The starting design is a 122-residue nanobody modelled against the head decoration protein of Aurantimonas coralicida.

Target: MAIDSNLYTIPGLKAEKDLSSHQFKAMELSGAFQVDLPDSAADIVVGILQNKPAAAGRAAEVRQFGITKWKAGATITVGARVGTTSAGLAVVKTANNDWFNGIALSAGDNGEIVEVLLTGGGYFGT

Starting nanobody: QVQLQESGGGLVQAGGSLRLSCAASGTISSIIDEGWYRQAPGKERELVAGISSDGGTGYADSVKGRFTISRDNAKNTVYLQMNSLKPEDTAVYYCAVITAARGRRRMAELYWGQGTQVTVSS

Numbering is sequential along each chain. The binder's CDR3 lies along the target's strand at Val45 and Val46, hydrogen-bonding backbone to backbone. CDR1, CDR2 and framework residues Tyr37 and Leu47 gather around the target's Ala32 and Phe33, while the binder's Leu110 and Trp112 meet target Ile10 and Pro11.

All structures and binding effects here are computed, not observed. Each step mutates the best design so far and is compared with it.

## Step 1

Q: Is E34D/S52G predicted to be neutral for binding?

A: No, it is strongly detrimental and is dropped. Binder Glu34 in CDR1 only grazes target Phe33, while Ser52 in CDR2 rests on target Ala32. Glycine removes that side chain and may loosen the loop, but no reliable pose emerges to explain the result.

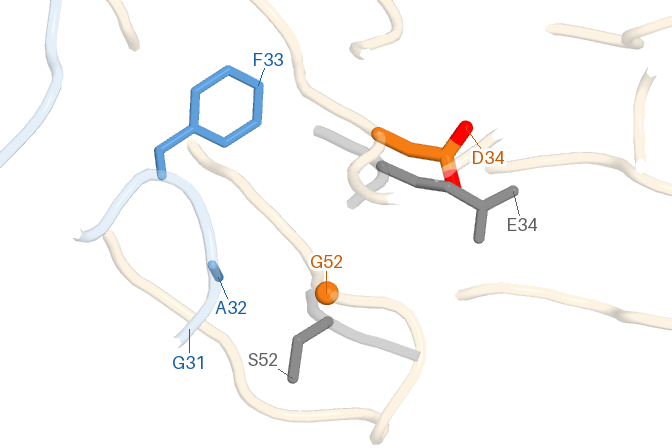
E34D/S52G near target Gly31, Ala32 and Phe33, with old side chains gray, new ones orange and target residues blue. Dashes in these pictures mark polar contacts in a single prediction; only those that persist from model to model count as bonds in the text.

## Step 2

Q: With D33L/R106H, is the binder expected to hold the target differently?

A: Yes, far less well, so the pair is discarded. Binder Asp33 contacts target Ala32 and hydrogen-bonds to the Phe33 backbone; Arg106 in CDR3 lies against target Ile44. Leucine cannot offer a polar side chain there, but without a dependable model neither mutation can be singled out.

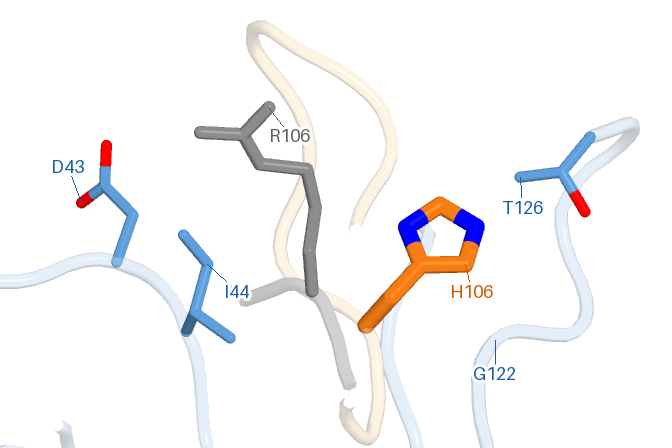
R106H near target Asp43 and Ile44.

## Step 3

Q: Would S52T/T57E be worth keeping for predicted binding?

A: Not especially; binding barely changes, and it is not kept. In CDR2, Thr52 touches target Gly31 as well as Ala32, while Glu57, like the threonine before it, hardly reaches Ala32. A small hydroxyl side chain seems to suit position 52.

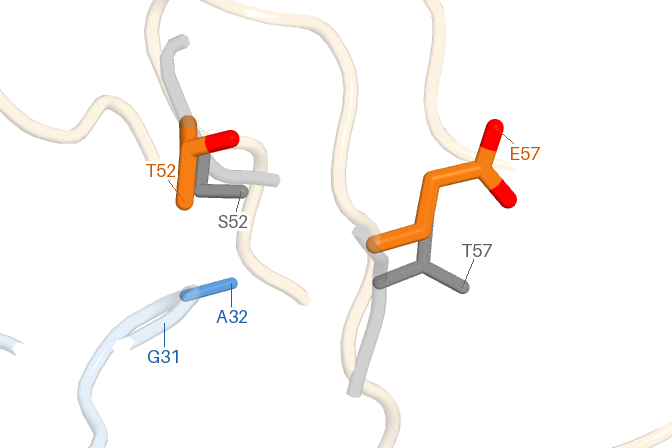
S52T/T57E beside target Gly31 and Ala32.

## Step 4

Q: How should A100P/M107W rank against the best design so far in predicted binding?

A: Above it, and both CDR3 mutations are carried forward. Like methionine, Trp107 contacts target Val45, Asn101 and Gly120; it gives up Val46 but adds Gly47, Gln64 and Leu118. Pro100 retains alanine's contact with target Ile44, and binder Arg106 now reaches target Ala42. The broad indole plausibly fills the site better and proline may steady the loop, though their contributions are not separated.

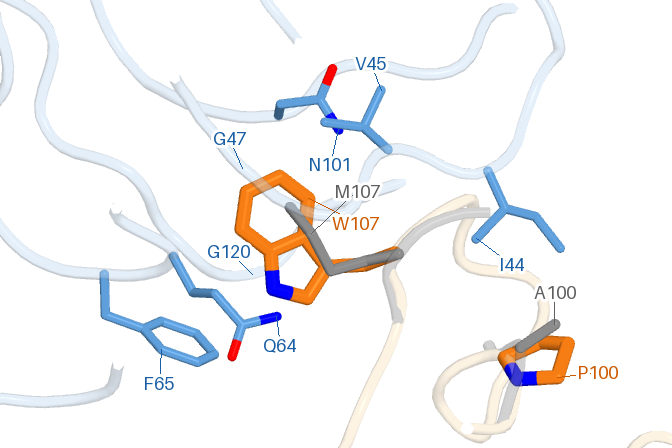
A100P/M107W among target Ile44, Val45, Gly47, Gln64 and Asn101.

## Step 5

Q: Does G50M/I51V make the binder less effective in the model?

A: Yes, much less, and it is rejected. Both original CDR2 residues skim target Ala32, and Gly50 also skims Phe33. Methionine may need room that is unavailable, though the variant gives no trustworthy pose to check.

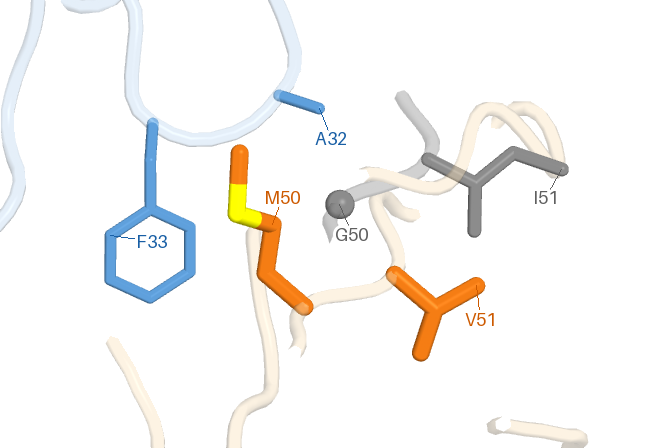
G50M/I51V near target Ala32 and Phe33.

## Step 6

Q: Is G35H/S52L predicted to compromise recognition of the target?

A: Yes, severely, so it is left behind. Binder Gly35 in CDR1 sits at the edge of target Phe33, and Ser52 now lies against target Gly31 and Ala32. Both replacements add bulk, so crowding is plausible, but no convincing complex is modelled.

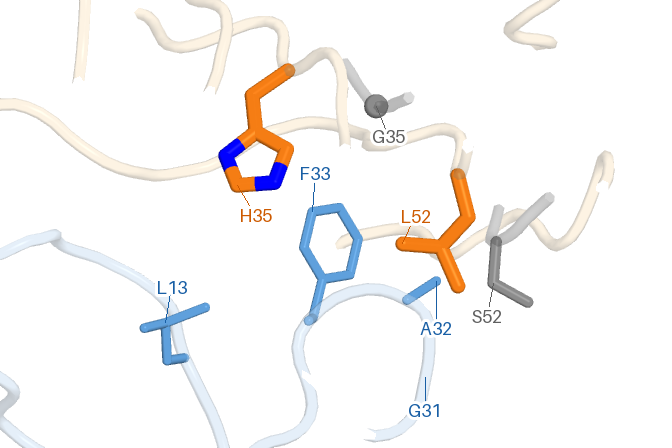
G35H/S52L near target Gly31, Ala32 and Phe33.

## Step 7

Q: Is R105P/R106H a neutral change for computed binding?

A: No, it is beneficial, and both join A100P/M107W. In CDR3, position 105 moves from target Gly121 to Trp99, whose flat ring suits proline packing. His106 gives up arginine's contacts with target Asp43 and Ile44 and its hydrogen bond to Ala42. It still touches Ala42 and Trp99, keeps the backbone pairing with Val45, and adds a backbone hydrogen bond to Asn101. R106H is therefore acceptable in this setting, which casts suspicion on D33L in step 2.

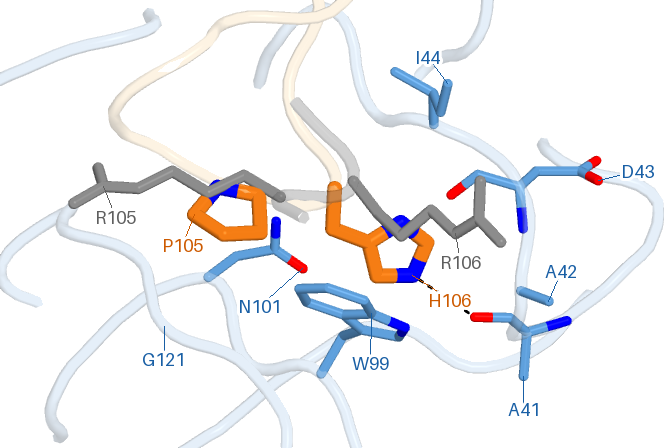
R105P/R106H among target Ala42, Ile44, Trp99 and Asn101.

## Step 8

Q: If we swap in D33T/G58N, does the predicted hold change?

A: Not really, and it is not adopted. Binder Thr33 still touches target Phe33 but loses the hydrogen bond and the Ala32 contact. Asn58 in CDR2 goes beyond glycine's glancing contact, reaching target Lys14 and hydrogen-bonding to the Ala32 backbone. Binder Trp107 gains target Gly121, while His106 loses its bond to target Asn101. Gains and losses may cancel.

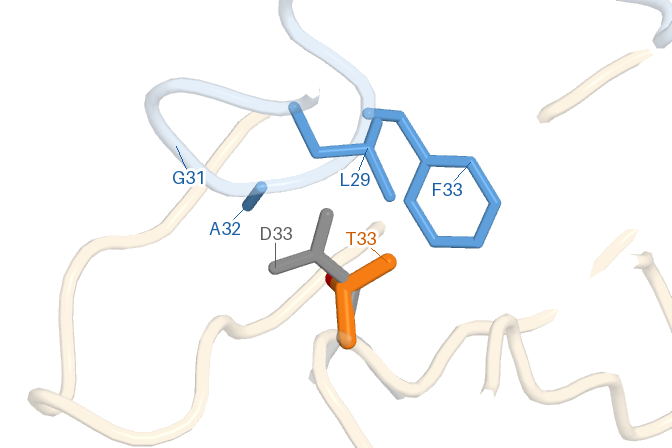
D33T beside target Leu29, Ala32 and Phe33.

## Step 9

Q: Would adopting I32L/G58N pay off in modelled binding?

A: Not especially; it is about level and is passed over. Leu32 in CDR1 keeps isoleucine's hydrophobic contact with target Leu29 and adds Ile44. Binder Asn58 hydrogen-bonds to target Lys14 and Ala32. Perhaps offsetting this, binder His106 loses its bond to target Asn101, and Ala108 leaves target Val46.

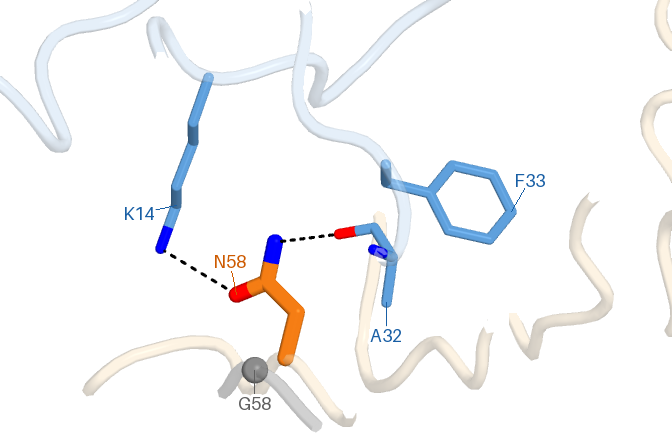
G58N beside target Lys14, Ala32 and Phe33.

## Step 10

Q: Where does I32A/L110D stand in predicted binding?

A: Far below the best design so far, which remains. Binder Ile32 covers target Leu29, and Leu110 in CDR3 covers target Ile10. Shrinking one and charging the other probably weakens both hydrophobic contacts, although no credible pose is found.

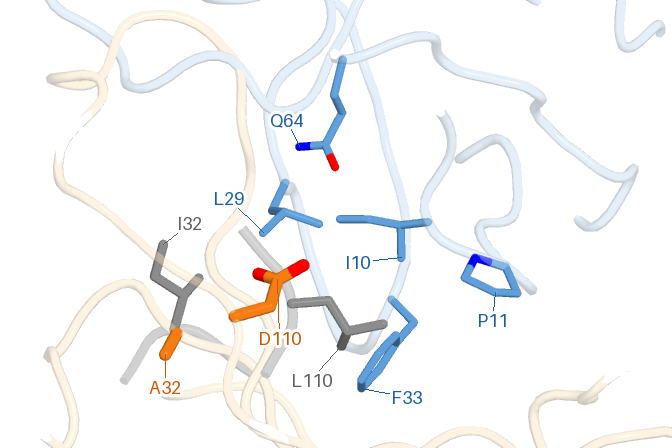
I32A/L110D, laid onto the earlier design's pose, near target Ile10 and Leu29.

## Step 11

Q: Is G35A/E109W expected to render the binder less effective?

A: Yes, and it is dropped. Binder Ala35 presses on target Phe33, which glycine only brushed. Trp109 in CDR3 covers target Gln64, Phe65 and Gly120, where glutamate made little contact. However, binder Asp33 shifts from target Ala32 to Leu29, and Ala108 loses target Val46. The added bulk may disturb the existing fit.

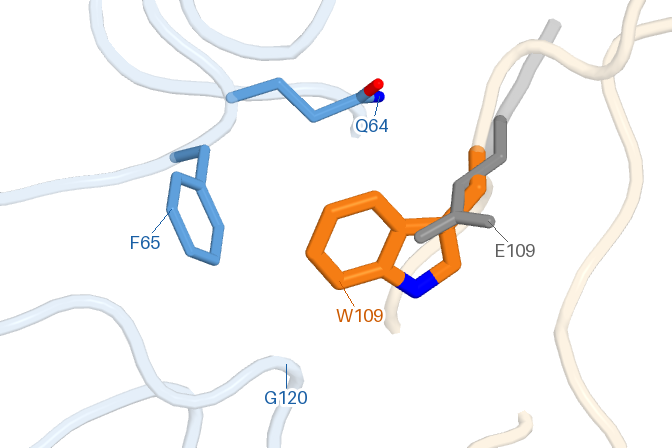
E109W against target Gln64, Phe65 and Gly120.

## Step 12

Q: Does P105M/E109Y compromise recognition in the model?

A: No, it is about unchanged, and the pair is not kept. Binder Met105 replaces proline against target Trp99. Tyr109 covers target Gln64, Phe65 and Gly120, hydrogen-bonding to the last one's backbone. Among other shifts, binder Ile98 loses target Ile10 and Ala108 loses target Val46. An aromatic at 109 can thus be accommodated, hinting that G35A contributes to the decline in step 11.

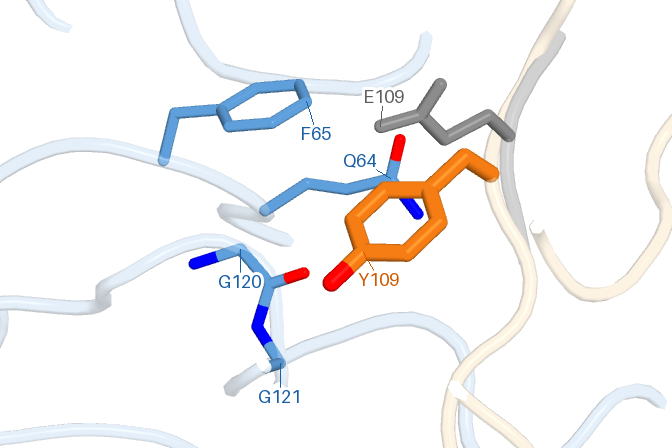
E109Y against target Gln64, Phe65 and Gly120.

## Step 13

Q: Is E34D/G35S neutral as far as predicted binding goes?

A: No, it is very detrimental and is discarded. Binder Asp34 stays as peripheral as glutamate, while Ser35 now bears on target Phe33. Binder Arg104 gains target Trp99, but Asp33, Ser52 and Pro100 lose target Ala32, Gly31 and Ile44, respectively. A side chain at 35 may push the surfaces apart, though E34D could also be responsible.

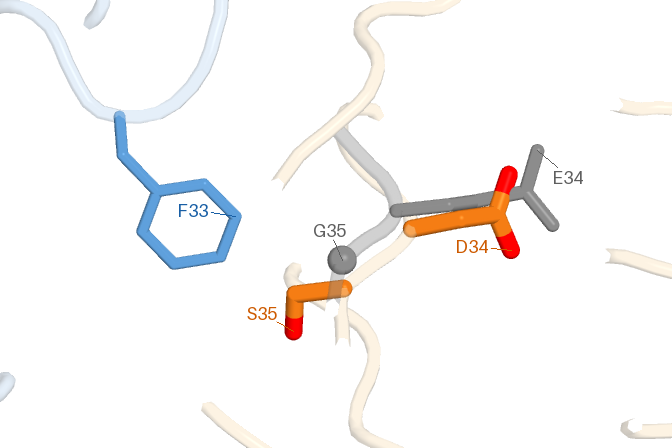
E34D/G35S beside target Phe33.

## Step 14

Q: Does R104I/A108F alter the binder's expected hold?

A: Yes, it weakens, so these CDR3 mutations are rejected. Binder Arg104 touches target Phe65 and hydrogen-bonds to the Gln64 backbone; isoleucine instead meets Trp99 and Gly121. Phe108 spreads over target Ile10, Val46, Gln64 and Phe65, but lacks alanine's backbone bonds to Val45 and Gln64. Binder His106 also loses its bonds to target Val45 and Asn101. Extra packing apparently cannot replace the strand pairing.

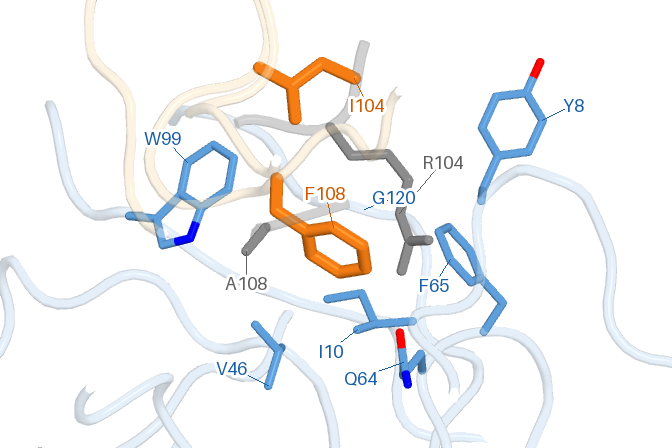
R104I/A108F among target Ile10, Val46, Gln64, Phe65 and Trp99.

## Step 15

Q: Would H106R/W107F be worth keeping, judged by predicted binding?

A: No, binding declines sharply, and the binder adopts a different pose. Binder His106 and Trp107 anchor CDR3 around target Val45 and Asn101. In the variant, binder Arg106 instead pairs with target Ala107 and forms a salt bridge to Glu112, while Phe107 touches target Ser106. Arginine at 106 is compatible with the original site in earlier designs, so losing the larger indole is a plausible cause.

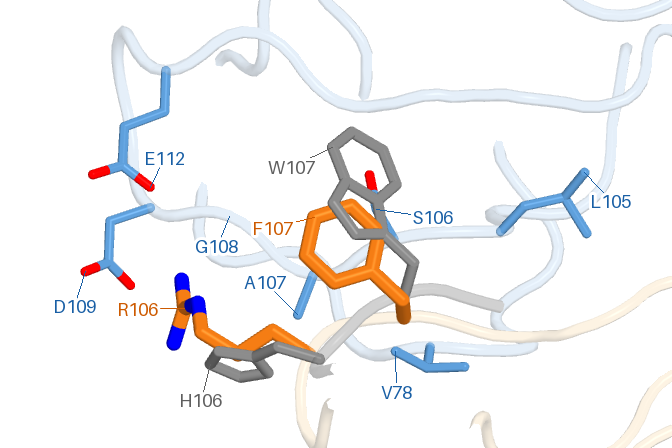
H106R/W107F near target Ser106, Ala107 and Glu112, with the old binder laid onto the new pose.

## Step 16

Q: How does G35D/I51F rank in computed binding?

A: Far below the best design so far, and it goes no further. Binder Gly35 and Ile51 scarcely touch target Phe33 and Ala32. Aspartate would put charge beside an aromatic ring, and phenylalanine might distort CDR2, but there is no reliable pose to confirm either.

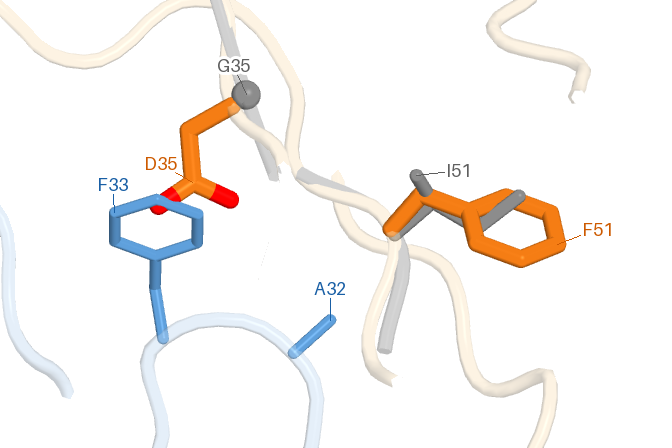
G35D/I51F, laid onto the earlier design's pose, near target Ala32 and Phe33.

## Step 17

Q: Does I51L/S52Q reduce the binder's predicted effectiveness?

A: Yes, and it is not retained. Binder Leu51 remains marginal to target Ala32, and Gln52 touches target Gly31 and Ala32 as serine does. Binder His106 loses its bond to target Asn101, but that also happens in neutral steps, so the contacts leave this decline unexplained.

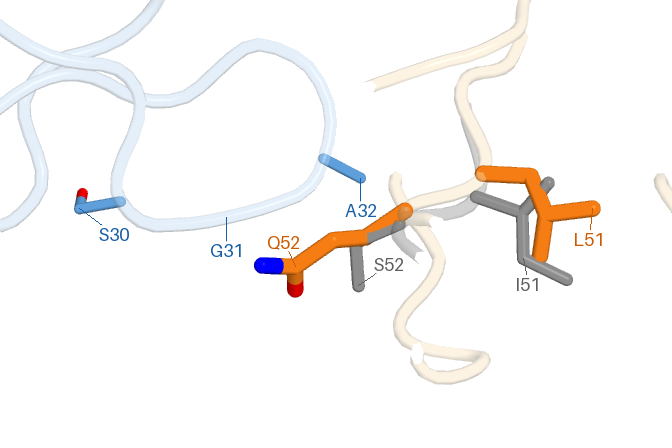
I51L/S52Q beside target Ser30, Gly31 and Ala32.

## Step 18

Q: Is recognition expected to suffer with D33M/G50Y?

A: Yes, greatly, and the pair is dropped. Methionine removes the polar group of binder Asp33 beside target Ala32 and Phe33, while tyrosine puts a large ring where Gly50 just brushes them. Crowding is plausible, though no dependable complex emerges.

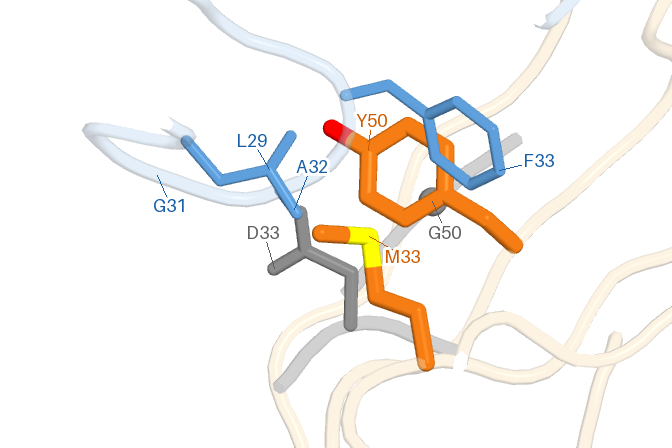
D33M/G50Y near target Leu29, Ala32 and Phe33.

## What the target wants

The best design overall comes from step 7 and carries A100P/R105P/H106 in CDR3 together with M107W, with histidine at 106 introduced by R106H. Its predicted binding is far better than the starting design's, with moderate confidence in the interface.

Final nanobody: QVQLQESGGGLVQAGGSLRLSCAASGTISSIIDEGWYRQAPGKERELVAGISSDGGTGYADSVKGRFTISRDNAKNTVYLQMNSLKPEDTAVYYCAVITPARGRPHWAELYWGQGTQVTVSS

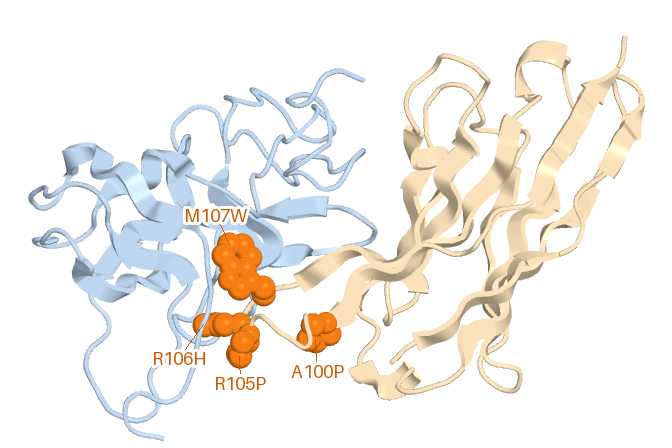
The final complex, with the target pale blue, the binder pale orange and side chains that differ from the start as orange spheres.

The predictions favor a CDR3 whose backbone pairs with target Val45 through binder positions 106 and 108. They favor histidine at 106, small alanine at 108, a broad tryptophan at 107 against target Leu118 and Asn101, and Arg104 bonding to target Gln64. Prolines suit 100 and 105, beside target Ile44 and Trp99, although methionine also appears tolerated at 105. Binder positions 32, 98 and 110 supply hydrophobic cover for target Leu29 and Ile10.

Around target Ala32 and Phe33, which binder Tyr37 and Leu47 help enclose, the predictions favor small polar residues at binder 33 and 52, glycines at 35 and 50, and unchanged Glu34 and Ile51. Because mutations come in pairs, these individual preferences remain inferences. Avoid crowding that patch, stripping hydrophobic cover or trading backbone hydrogen bonds for bulk.